The starting design is an antibody Fv directed at a type II toxin-antitoxin system PemK/MazF family toxin from Luteibacter. All structures and all effects on binding described here come from a structure prediction model, and none from a laboratory experiment.

Target sequence: MGLRSRIRPGMVLVCEFPPQDQIRTGEMTKVRPVVVVNRRMSSRPGLVNVIPISMTPPRVLAPWHVAVPATAMPAGWREKPGTRWAKCDMVATVSIERLRASTRHSRVPVSFVTPETLCAIRTALGYLFEIV

Starting design: VH: QVQLTESGPGLVAPSQSLSITCTVSGFSSFVFWLHWVRQPPGKGLEWLVVIDYNGYAFYNSALKSRLSISKDNSKSQVFLKMNSLQTDDTAMYYCARWFPMSYWGQGTTLTVSS VL: DIELTQSPATLSVTPGDSVSLSCRASQSVGKHRHWYQQKSHESPRLLIKYISKLESGIPSRFSGSGSGTDFTLSINSVETEDFGMYFCQQNYLFPFTFGGGTKLEIK

The two are predicted to dock like this:
């Protein structure tokens, strides 16, 4: 009954990306919130596609940088002022074993973006991939 | 079928403010990625602003201090305000939707004149 | 801001001629460059997206190409309905920008 068996599109989870010494230039590192963007894949049930969320503004804004409300962040990730950016150009396939709800201190409800925000993120991915 | 309709005041005096509305009708359930574009008489197109679903907006750099955009999703309406109007703000104002702008309204004319 | 420079400003042709309209970006904008047509007294209309992808309902005599910072709209055998203004656009980086336009007119 754990989180990993219930991962769904629109969930905002904490992702443990690889340590800095195991990545290549430009790859995501460290622990960051992510938005899950796809349903469970029957062909690869242990994997999911996610969009990292960062408060670091993109150096140059593009249409695939989608603002996400701070209220959609996991507990403990909402407090700093500033815009949260779903960086759709950094979409990644990760093992569900890298994903956690939020904190380990409580049974915090899993955070979700709204259906409208998820639609905006998926549409921005479509623009990035030149299909919209 | 999705349709975009602009409405505005037509004639405004210099130094006043513009307020125009884009109404989205048809089957679309989301009003997001909606642009305002203007065209002075006999001239080209100038992109002004785009608004996403969450109300976050991206503005033309030269006009940012005079522009604001907002929306009412329940009415499928997007509102553009522009302050401190001058005669060179006279133009046709269009709303347009999507990433490449595949949907365009018919436009509304603004004349800024004494 | 990314400037788009269109050339020529005006292109006078006879129906049946084949023509090319040019647009140059001041920096790389990837493939997120588009073409719009505007006939007299009408709203703009999307013709081509992503340099070369024809929008649904646009006649096949229209085509697009480009590399680097340059991209081109071509019309094979211009028809009388094609006369009007043509604008290129980049939607790659904010702020979005249009070119100054090319007027296609009857000779």
């Amino acid at each position: 009954m754990g989180l990993r068996s219930r991962i769904r599109p629109g969930m905002v989870l904490v992702c443990e990306f690889p340590p800095q010494d195991q990545i290549r230039t430009g790859e995501m590192t460290k622990v960051r919130p992510v938005v899950v963007v796809n349903r469970r894949m029957s062909s690869r049930p242990g994997l999911v596609n996610v969009i990292p969320i960062s408060m670091t503004p993109p150096r140059v804004l593009a249409p695939w940088h989608v603002a996400v409300p701070a209220t959609a962040m996991p507990a403990g990730w909402r407090e700093k002022p500033g815009t949260r950016w779903a960086k759709c150009d950094m979409v990644a396939t990760v093992s569900i074993e890298r994903l956690r709800a939020s904190t380990r201190h409580s049974r915090v409800p899993v955070s979700f973006v709204t259906p409208e925000t998820l639609c905006a993120i998926r549409t921005a991915l479509g623009y990035l991939f030149e299909i919209v | 079928q999705v349709q975009l309709t602009e409405s505005g005041p037509g004639l405004v005096a210099p130094s006043q403010s513009l307020s125009i509305t884009c109404t989205v009708s048809g089957f679309s359930s989301f009003v997001f990625w909606l642009h305002w574009v203007r065209q002075p008489p006999g001239k080209g197109l100038e992109w002004l602003v785009v608004i996403d679903y969450n109300g976050y907006a991206f503005y033309n750099s030269a006009l940012k201090s005079r522009l604001s955009i907002s929306k009412d999703n329940s009415k499928s309406q997007v509102f553009l305000k522009m302050n401190s109007l001058q005669t060179d703000d006279t133009a046709m104002y269009y709303c347009a939707r999507w990433f490449p702008m595949s949907y365009w309204g018919q436009g509304t004319t603004l004349t800024v004149s004494s | 801001d990314i400037e788009l420079t269109q050339s020529p400003a005006t292109l006078s042709v006879t129906p049946g001629d084949s023509v090319s309209l040019s647009c140059r970006a001041s920096q790389s904008v990837g493939k997120h460059r588009h073409w719009y047509q505007q006939k007299s007294h009408e709203s703009p209309r999307l013709l081509i997206k992503y340099i070369s992808k024809l929008e649904s309902g646009i006649p096949s005599r229209f085509s697009g190409s480009g590399s680097g910072t340059d991209f081109t709209l071509s019309i094979n055998s211009v028809e009388t309905e094609d006369f009007g203004m043509y604008f290129c656009q980049q939607n790659y980086l904010f702020p979005f920008t249009f070119g100054g336009g090319t007027k296609l007119e009857i000779k």

Residues are numbered sequentially along each chain, without an antibody numbering scheme. The Fv covers a target helix running from E116 to L128, the tail beyond it, and a neighbouring segment from V60 to A67. Heavy-chain CDR-H1 and CDR-H3 lie along the helix, while CDR-H2 reaches target E116, A67 and W85. Light-chain CDR-L3 follows the target's V60 to W64 loop, and CDR-L2 meets the tail. Both chains converge on target Y127.

Each mutant is compared with the parent sequence, meaning the best design up to that point.

## Heavy-chain F30T and light-chain F96Y

Heavy-chain F30 rests against target E116 and C119, and light-chain F96 against target P63. Computed binding goes down sharply, and the model cannot place the mutant reliably. The added hydroxyl of Y96 may be awkward beside a nonpolar proline ring, but the two edits cannot be separated here.

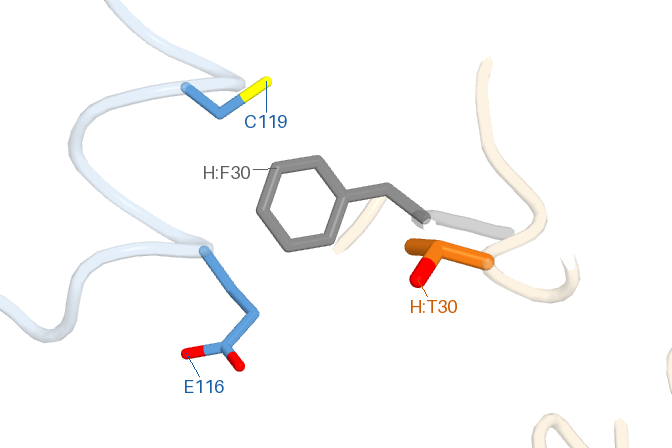
Heavy-chain F30T is shown near target E116 and C119, with the old side chain gray, the new one orange and the target's residues blue. Each close-up shows one of several predicted models, with close polar atoms joined by dashes; some don't hold up in repeat predictions, and the text doesn't count them.

## Heavy-chain P100W and light-chain H32L

Heavy-chain P100 touches target Y127. Light-chain H32 lies against target W64 and Y127 and hydrogen bonds to the Y127 backbone. The pair brings a large fall in computed binding, with no dependable binding geometry. Leucine cannot make the histidine's hydrogen bond, and tryptophan is far bulkier than proline, so either could disturb the fit around Y127.

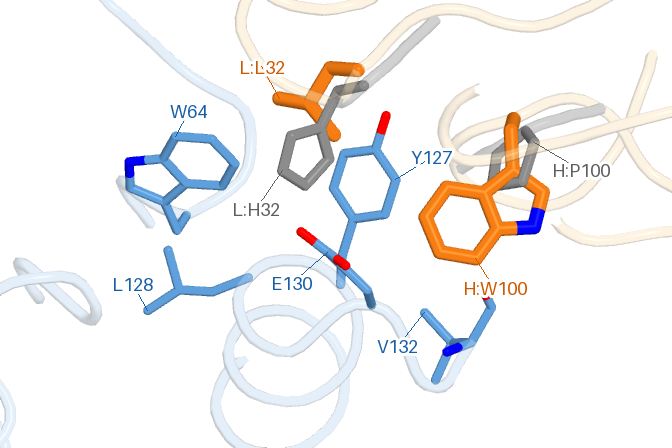
Light-chain H32L and heavy-chain P100W are laid onto the parent's pose near target W64, Y127, L128, E130 and V132.

## Heavy-chain F30T and light-chain Y50V

The edit at heavy-chain F30, the neighbour of target E116 and C119, now accompanies one in CDR-L2. Light-chain Y50 spans target Y127, E130 and V132 and hydrogen bonds to the V132 backbone. Computed binding goes down steeply, and the mutant's position is uncertain. Valine lacks both the reach and the hydroxyl of tyrosine, which plausibly loosens the hold on the tail, although F30T may also contribute.

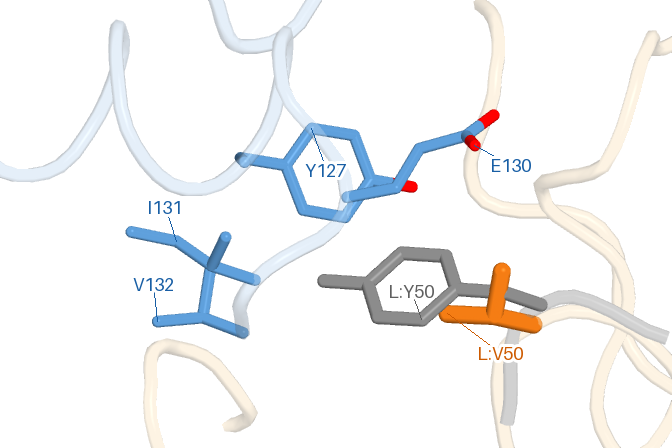
Light-chain Y50V is shown beside target Y127, E130, I131 and V132.

## Heavy-chain F99H and light-chain N91G

Heavy-chain F99 contacts target P63, T123 and Y127, while light-chain N91 hydrogen bonds to Y127 through its own backbone. Computed binding goes up, and this mutant becomes the parent sequence.

H99 keeps P63 and Y127 but leaves T123, and heavy-chain W33 gains contact with target T123 and A124. G91 retains the backbone bond, which needs no side chain. The smaller residues may let the helix settle closer to W33, though neither edit can be credited alone.

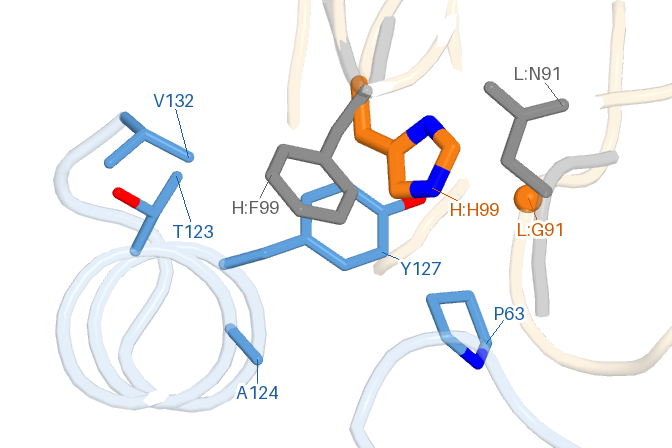
Heavy-chain F99H and light-chain N91G are shown with target P63, T123, A124, Y127 and V132.

## Heavy-chain W98L and light-chain Y92L

In the parent sequence, heavy-chain W98 reaches target T123 and V132, and light-chain Y92 leans on target W64. With both replaced by leucine, computed binding goes far down. L92 still meets W64, whereas L98 has no lasting contact with the target. Losing the broad tryptophan ring is the likelier cause, but leucine may also be a poorer partner for W64.

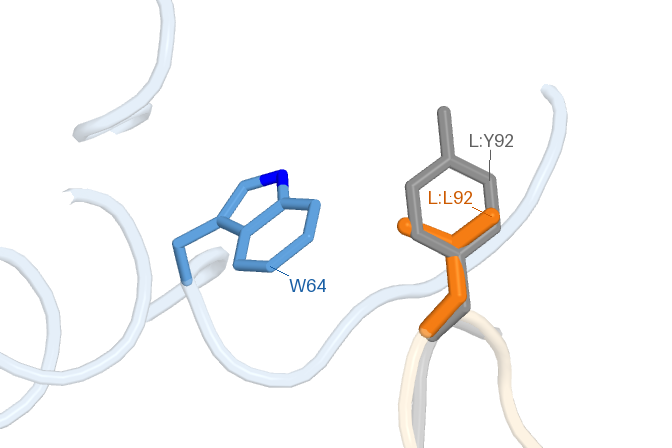
Light-chain Y92L is shown next to target W64.

## Heavy-chain F30R and light-chain Y50W

Heavy-chain F30 now touches only target E116. Light-chain Y50 covers target Y127, E130 and V132, with its hydrogen bond to the V132 backbone. Computed binding goes down.

Despite its opposite charge, R30 forms no stable pairing with E116. W50 stays against Y127 and E130 but loses V132. Light-chain H32 and H34 also lose their hydrogen bonds to Y127, and heavy-chain F32 leaves target A120. The larger ring may displace the end of the helix, suggesting that aromatic character alone is insufficient at light-chain position 50.

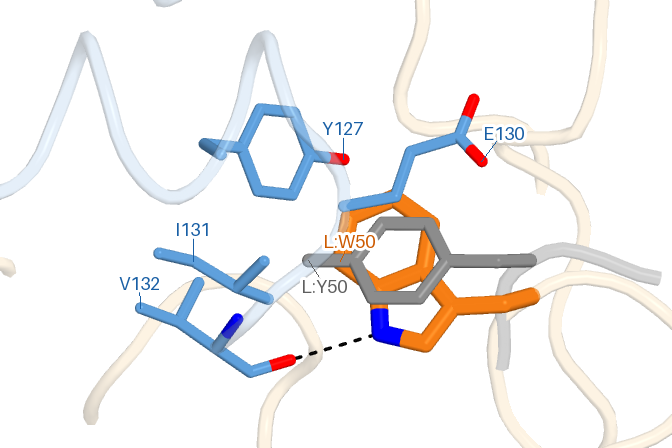
Light-chain Y50W is shown with target Y127, E130, I131 and V132.

## Heavy-chain F30T and light-chain F94Y

Heavy-chain F30 sits against target E116. Light-chain F94 lies along target L61, A62 and P63 and shares a backbone-to-backbone hydrogen bond with L61. Here computed binding goes up, and both edits enter the parent sequence.

T30 hydrogen bonds to E116, a natural pairing of hydroxyl and carboxylate. Y94 preserves the contacts of the phenylalanine, while heavy-chain F32 loses target A120. The new bond may explain the gain, but F94Y could share in it. The earlier losses with F30T therefore probably reflect its partner edits or the different background.

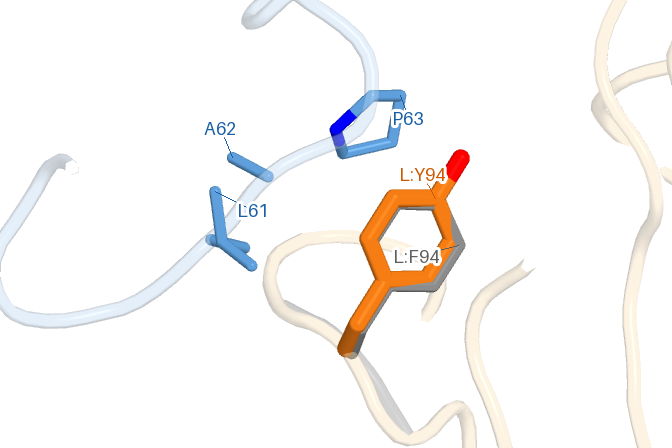
Light-chain F94Y is shown along target L61, A62 and P63.

## Heavy-chain N54S and light-chain K53R

Heavy-chain N54 hydrogen bonds to the backbone of target A67, and light-chain K53 only grazes target E130. Computed binding stays about level, so the parent sequence is retained. The shorter S54 merely brushes A67, while R53 gains a hydrogen bond to the E130 backbone. Heavy-chain F32 recovers target A120, and heavy-chain W98 loses target V132. These gains and losses may cancel.

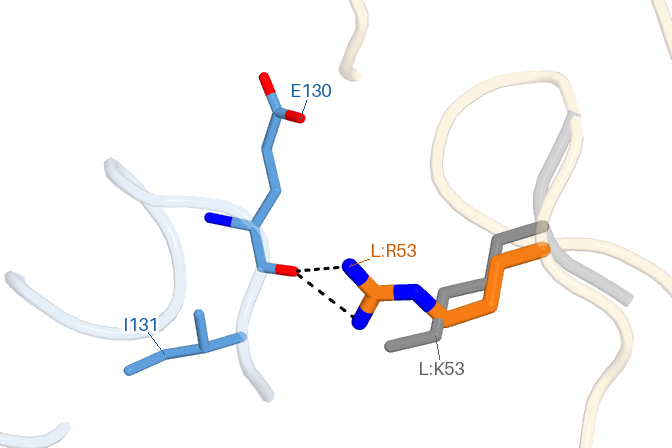
Light-chain K53R is shown beside target E130 and I131.

## Heavy-chain N54S and light-chain K31R

The edit at heavy-chain N54, which bonds to the target A67 backbone, is paired with one at light-chain K31, which lies against target E130 and forms a salt bridge with it. Computed binding is essentially unchanged, and neither edit is kept.

R31 preserves the salt bridge, so either positive side chain appears suitable. S54 again gives up the hydrogen bond, and heavy-chain F32, W33 and W98 lose target T123, Y127 and V132, respectively. The contacts do not explain why these losses cost so little.

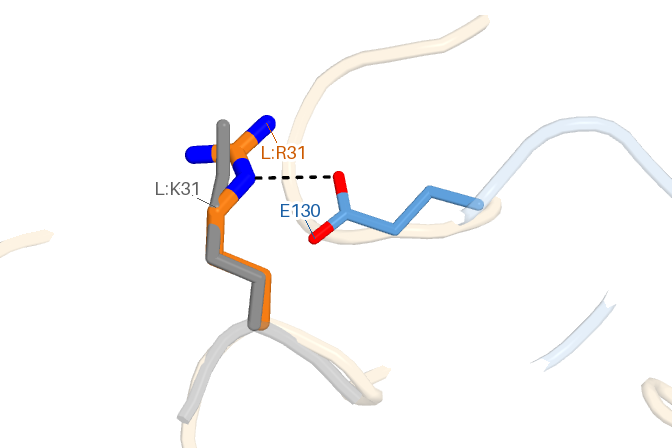
Light-chain K31R is shown next to target E130.

## Heavy-chain Y53H and W98D

Heavy-chain Y53 contacts target V66, E116, T117 and A120, and hydrogen bonds to T117 and the A67 backbone. Heavy-chain W98 touches target T123 and V132. The result is a large drop in computed binding.

H53 keeps the helix contacts but loses V66 and A67, and D98 fails to engage the target. Heavy-chain N54 gains target P69, but heavy-chain F32 and W33 and light-chain H32 each lose some hold on the helix. As with leucine, a smaller residue at position 98 accompanies a steep decline, which points to the tryptophan without isolating it.

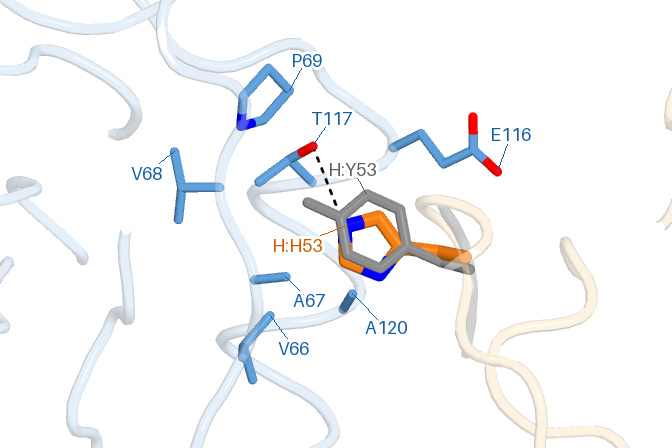
Heavy-chain Y53H is shown with target V66, A67, E116, T117 and A120.

## Heavy-chain H99V and light-chain H32D

Heavy-chain H99 lies against target P63 and Y127. Light-chain H32 touches target W64, Y127 and L128 and bonds to the Y127 backbone. Computed binding goes down markedly, and no reliable arrangement of the complex emerges. Both edits remove a flat ring from beside Y127. Aspartate also brings a negative charge near target E130, which may add repulsion.

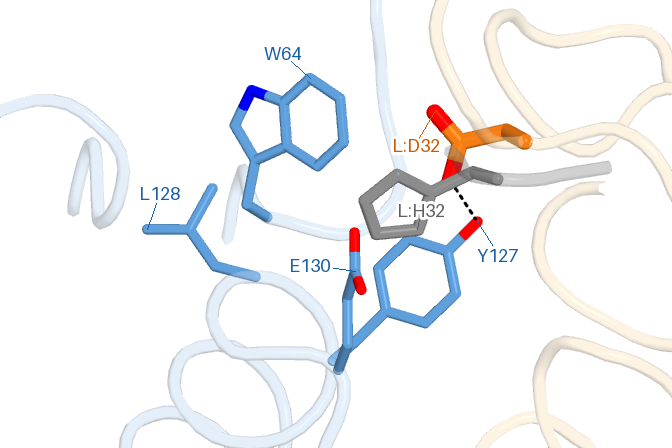
Light-chain H32D is shown near target W64, Y127, L128 and E130.

## Heavy-chain Y53I and light-chain L93A

Heavy-chain Y53 bridges target V66 and the helix at E116, T117 and A120, with hydrogen bonds to T117 and the A67 backbone. Light-chain L93 contacts target V60 and A62. Computed binding goes up, making this mutant the parent sequence.

I53 keeps only E116 and A120, and A93 just skims target V60 and L61. However, heavy-chain N54 takes over the hydrogen bond to T117, and heavy-chain F32 regains A120. A compact nonpolar residue at position 53 may let its neighbours fit the helix better, although the share due to L93A is unknown.

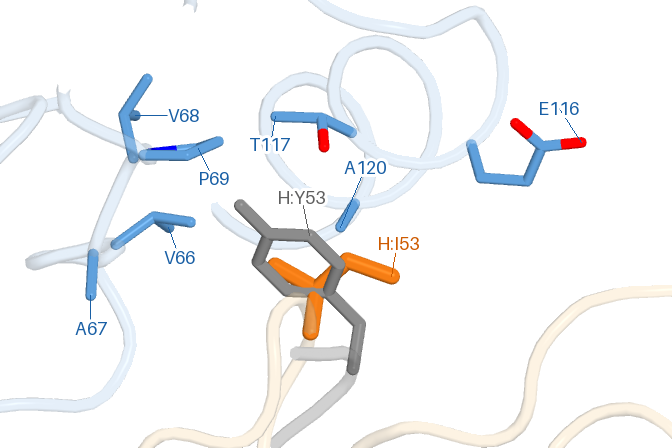
Heavy-chain Y53I is shown with target V66, A67, E116, T117 and A120.

## Heavy-chain I53V and Y56G

Heavy-chain I53 touches target E116 and A120, and heavy-chain Y56 lies across target A67, T83 and W85. Computed binding goes down. V53 reaches only A120, and G56 makes no persistent contact. Both edits remove packing surface, with the tyrosine ring probably the greater loss.

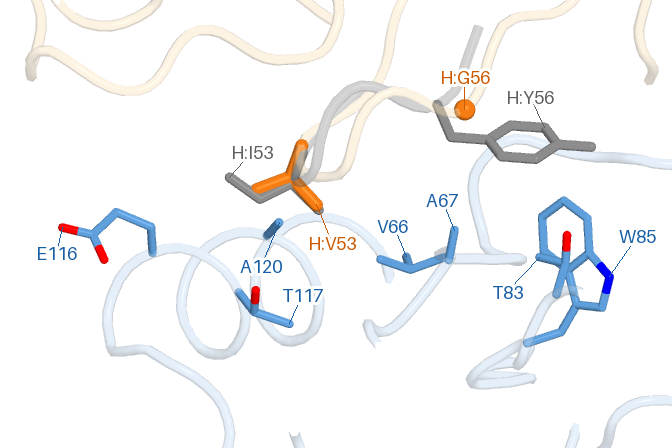
Heavy-chain I53V and Y56G are shown with target A67, T83, W85, E116 and A120.

## Light-chain H32Y and Y94E

Light-chain H32 contacts target W64 and Y127 and bonds to the Y127 backbone. Light-chain Y94 covers target L61 to P63, with its backbone bonded to that of L61. Computed binding goes down a long way, and the model finds no convincing placement. Tyrosine may be too long to reproduce the histidine's bond, while glutamate puts a charge against a nonpolar loop. Either could account for the loss.

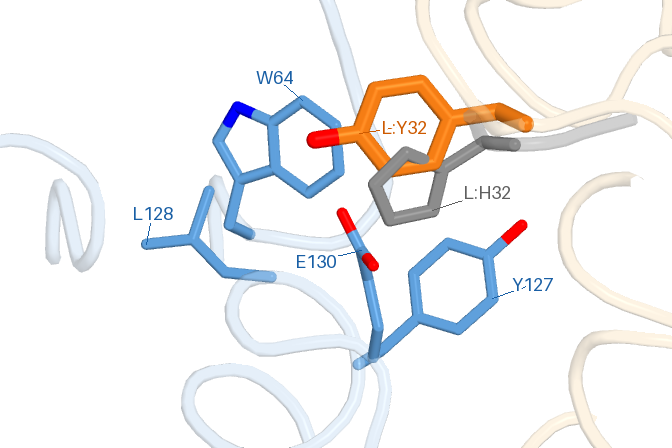
Light-chain H32Y is laid onto the parent's pose near target W64, Y127, L128 and E130.

## The best design and the target's preferences

The best design carries heavy-chain F30T, Y53I and F99H with light-chain N91G, L93A and F94Y. Its computed binding is far above that of the starting design, and its interface is predicted with confidence.

Final design: VH: QVQLTESGPGLVAPSQSLSITCTVSGFSSTVFWLHWVRQPPGKGLEWLVVIDINGYAFYNSALKSRLSISKDNSKSQVFLKMNSLQTDDTAMYYCARWHPMSYWGQGTTLTVSS VL: DIELTQSPATLSVTPGDSVSLSCRASQSVGKHRHWYQQKSHESPRLLIKYISKLESGIPSRFSGSGSGTDFTLSINSVETEDFGMYFCQQGYAYPFTFGGGTKLEIK

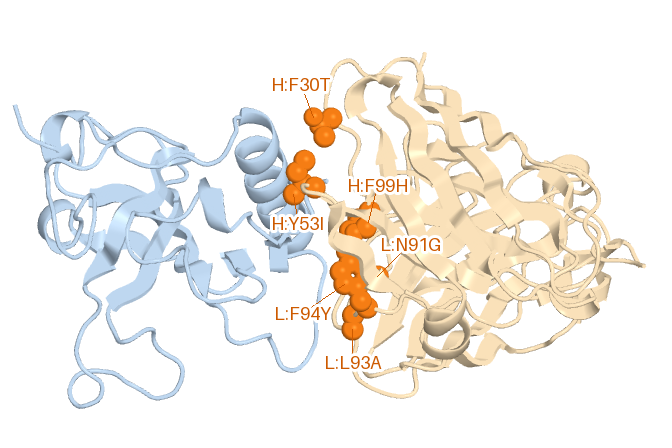
The whole final complex is shown with the target pale blue, the binder pale orange and the side chains that differ from the start as orange spheres.

Because the edits come in pairs, preferences at single positions remain inferences. The predictions favor a close fit around target Y127, supplied by heavy-chain W33, H99 and P100 and light-chain H32 and Y50, with hydrogen bonds from light-chain H32, H34 and the G91 backbone. Light-chain Y50 also holds the target's V132 backbone, and either lysine or arginine at light-chain position 31 suits target E130.

The predictions also favor aromatic rings on the surrounding surfaces: heavy-chain F32 and W98 at target T123, heavy-chain Y56 and F58 at target W85, and light-chain Y92, Y94 and F96 along the L61 to W64 loop. Near target E116 and A120, compact residues do well, with threonine at heavy-chain position 30 and isoleucine at 53. Small side chains suffice at light-chain positions 91 and 93.

The changes to avoid, on these predictions, are replacing light-chain H32 or Y50, shrinking heavy-chain W98 or Y56, crowding target Y127 with larger rings, and placing acidic side chains against the target's nonpolar surfaces.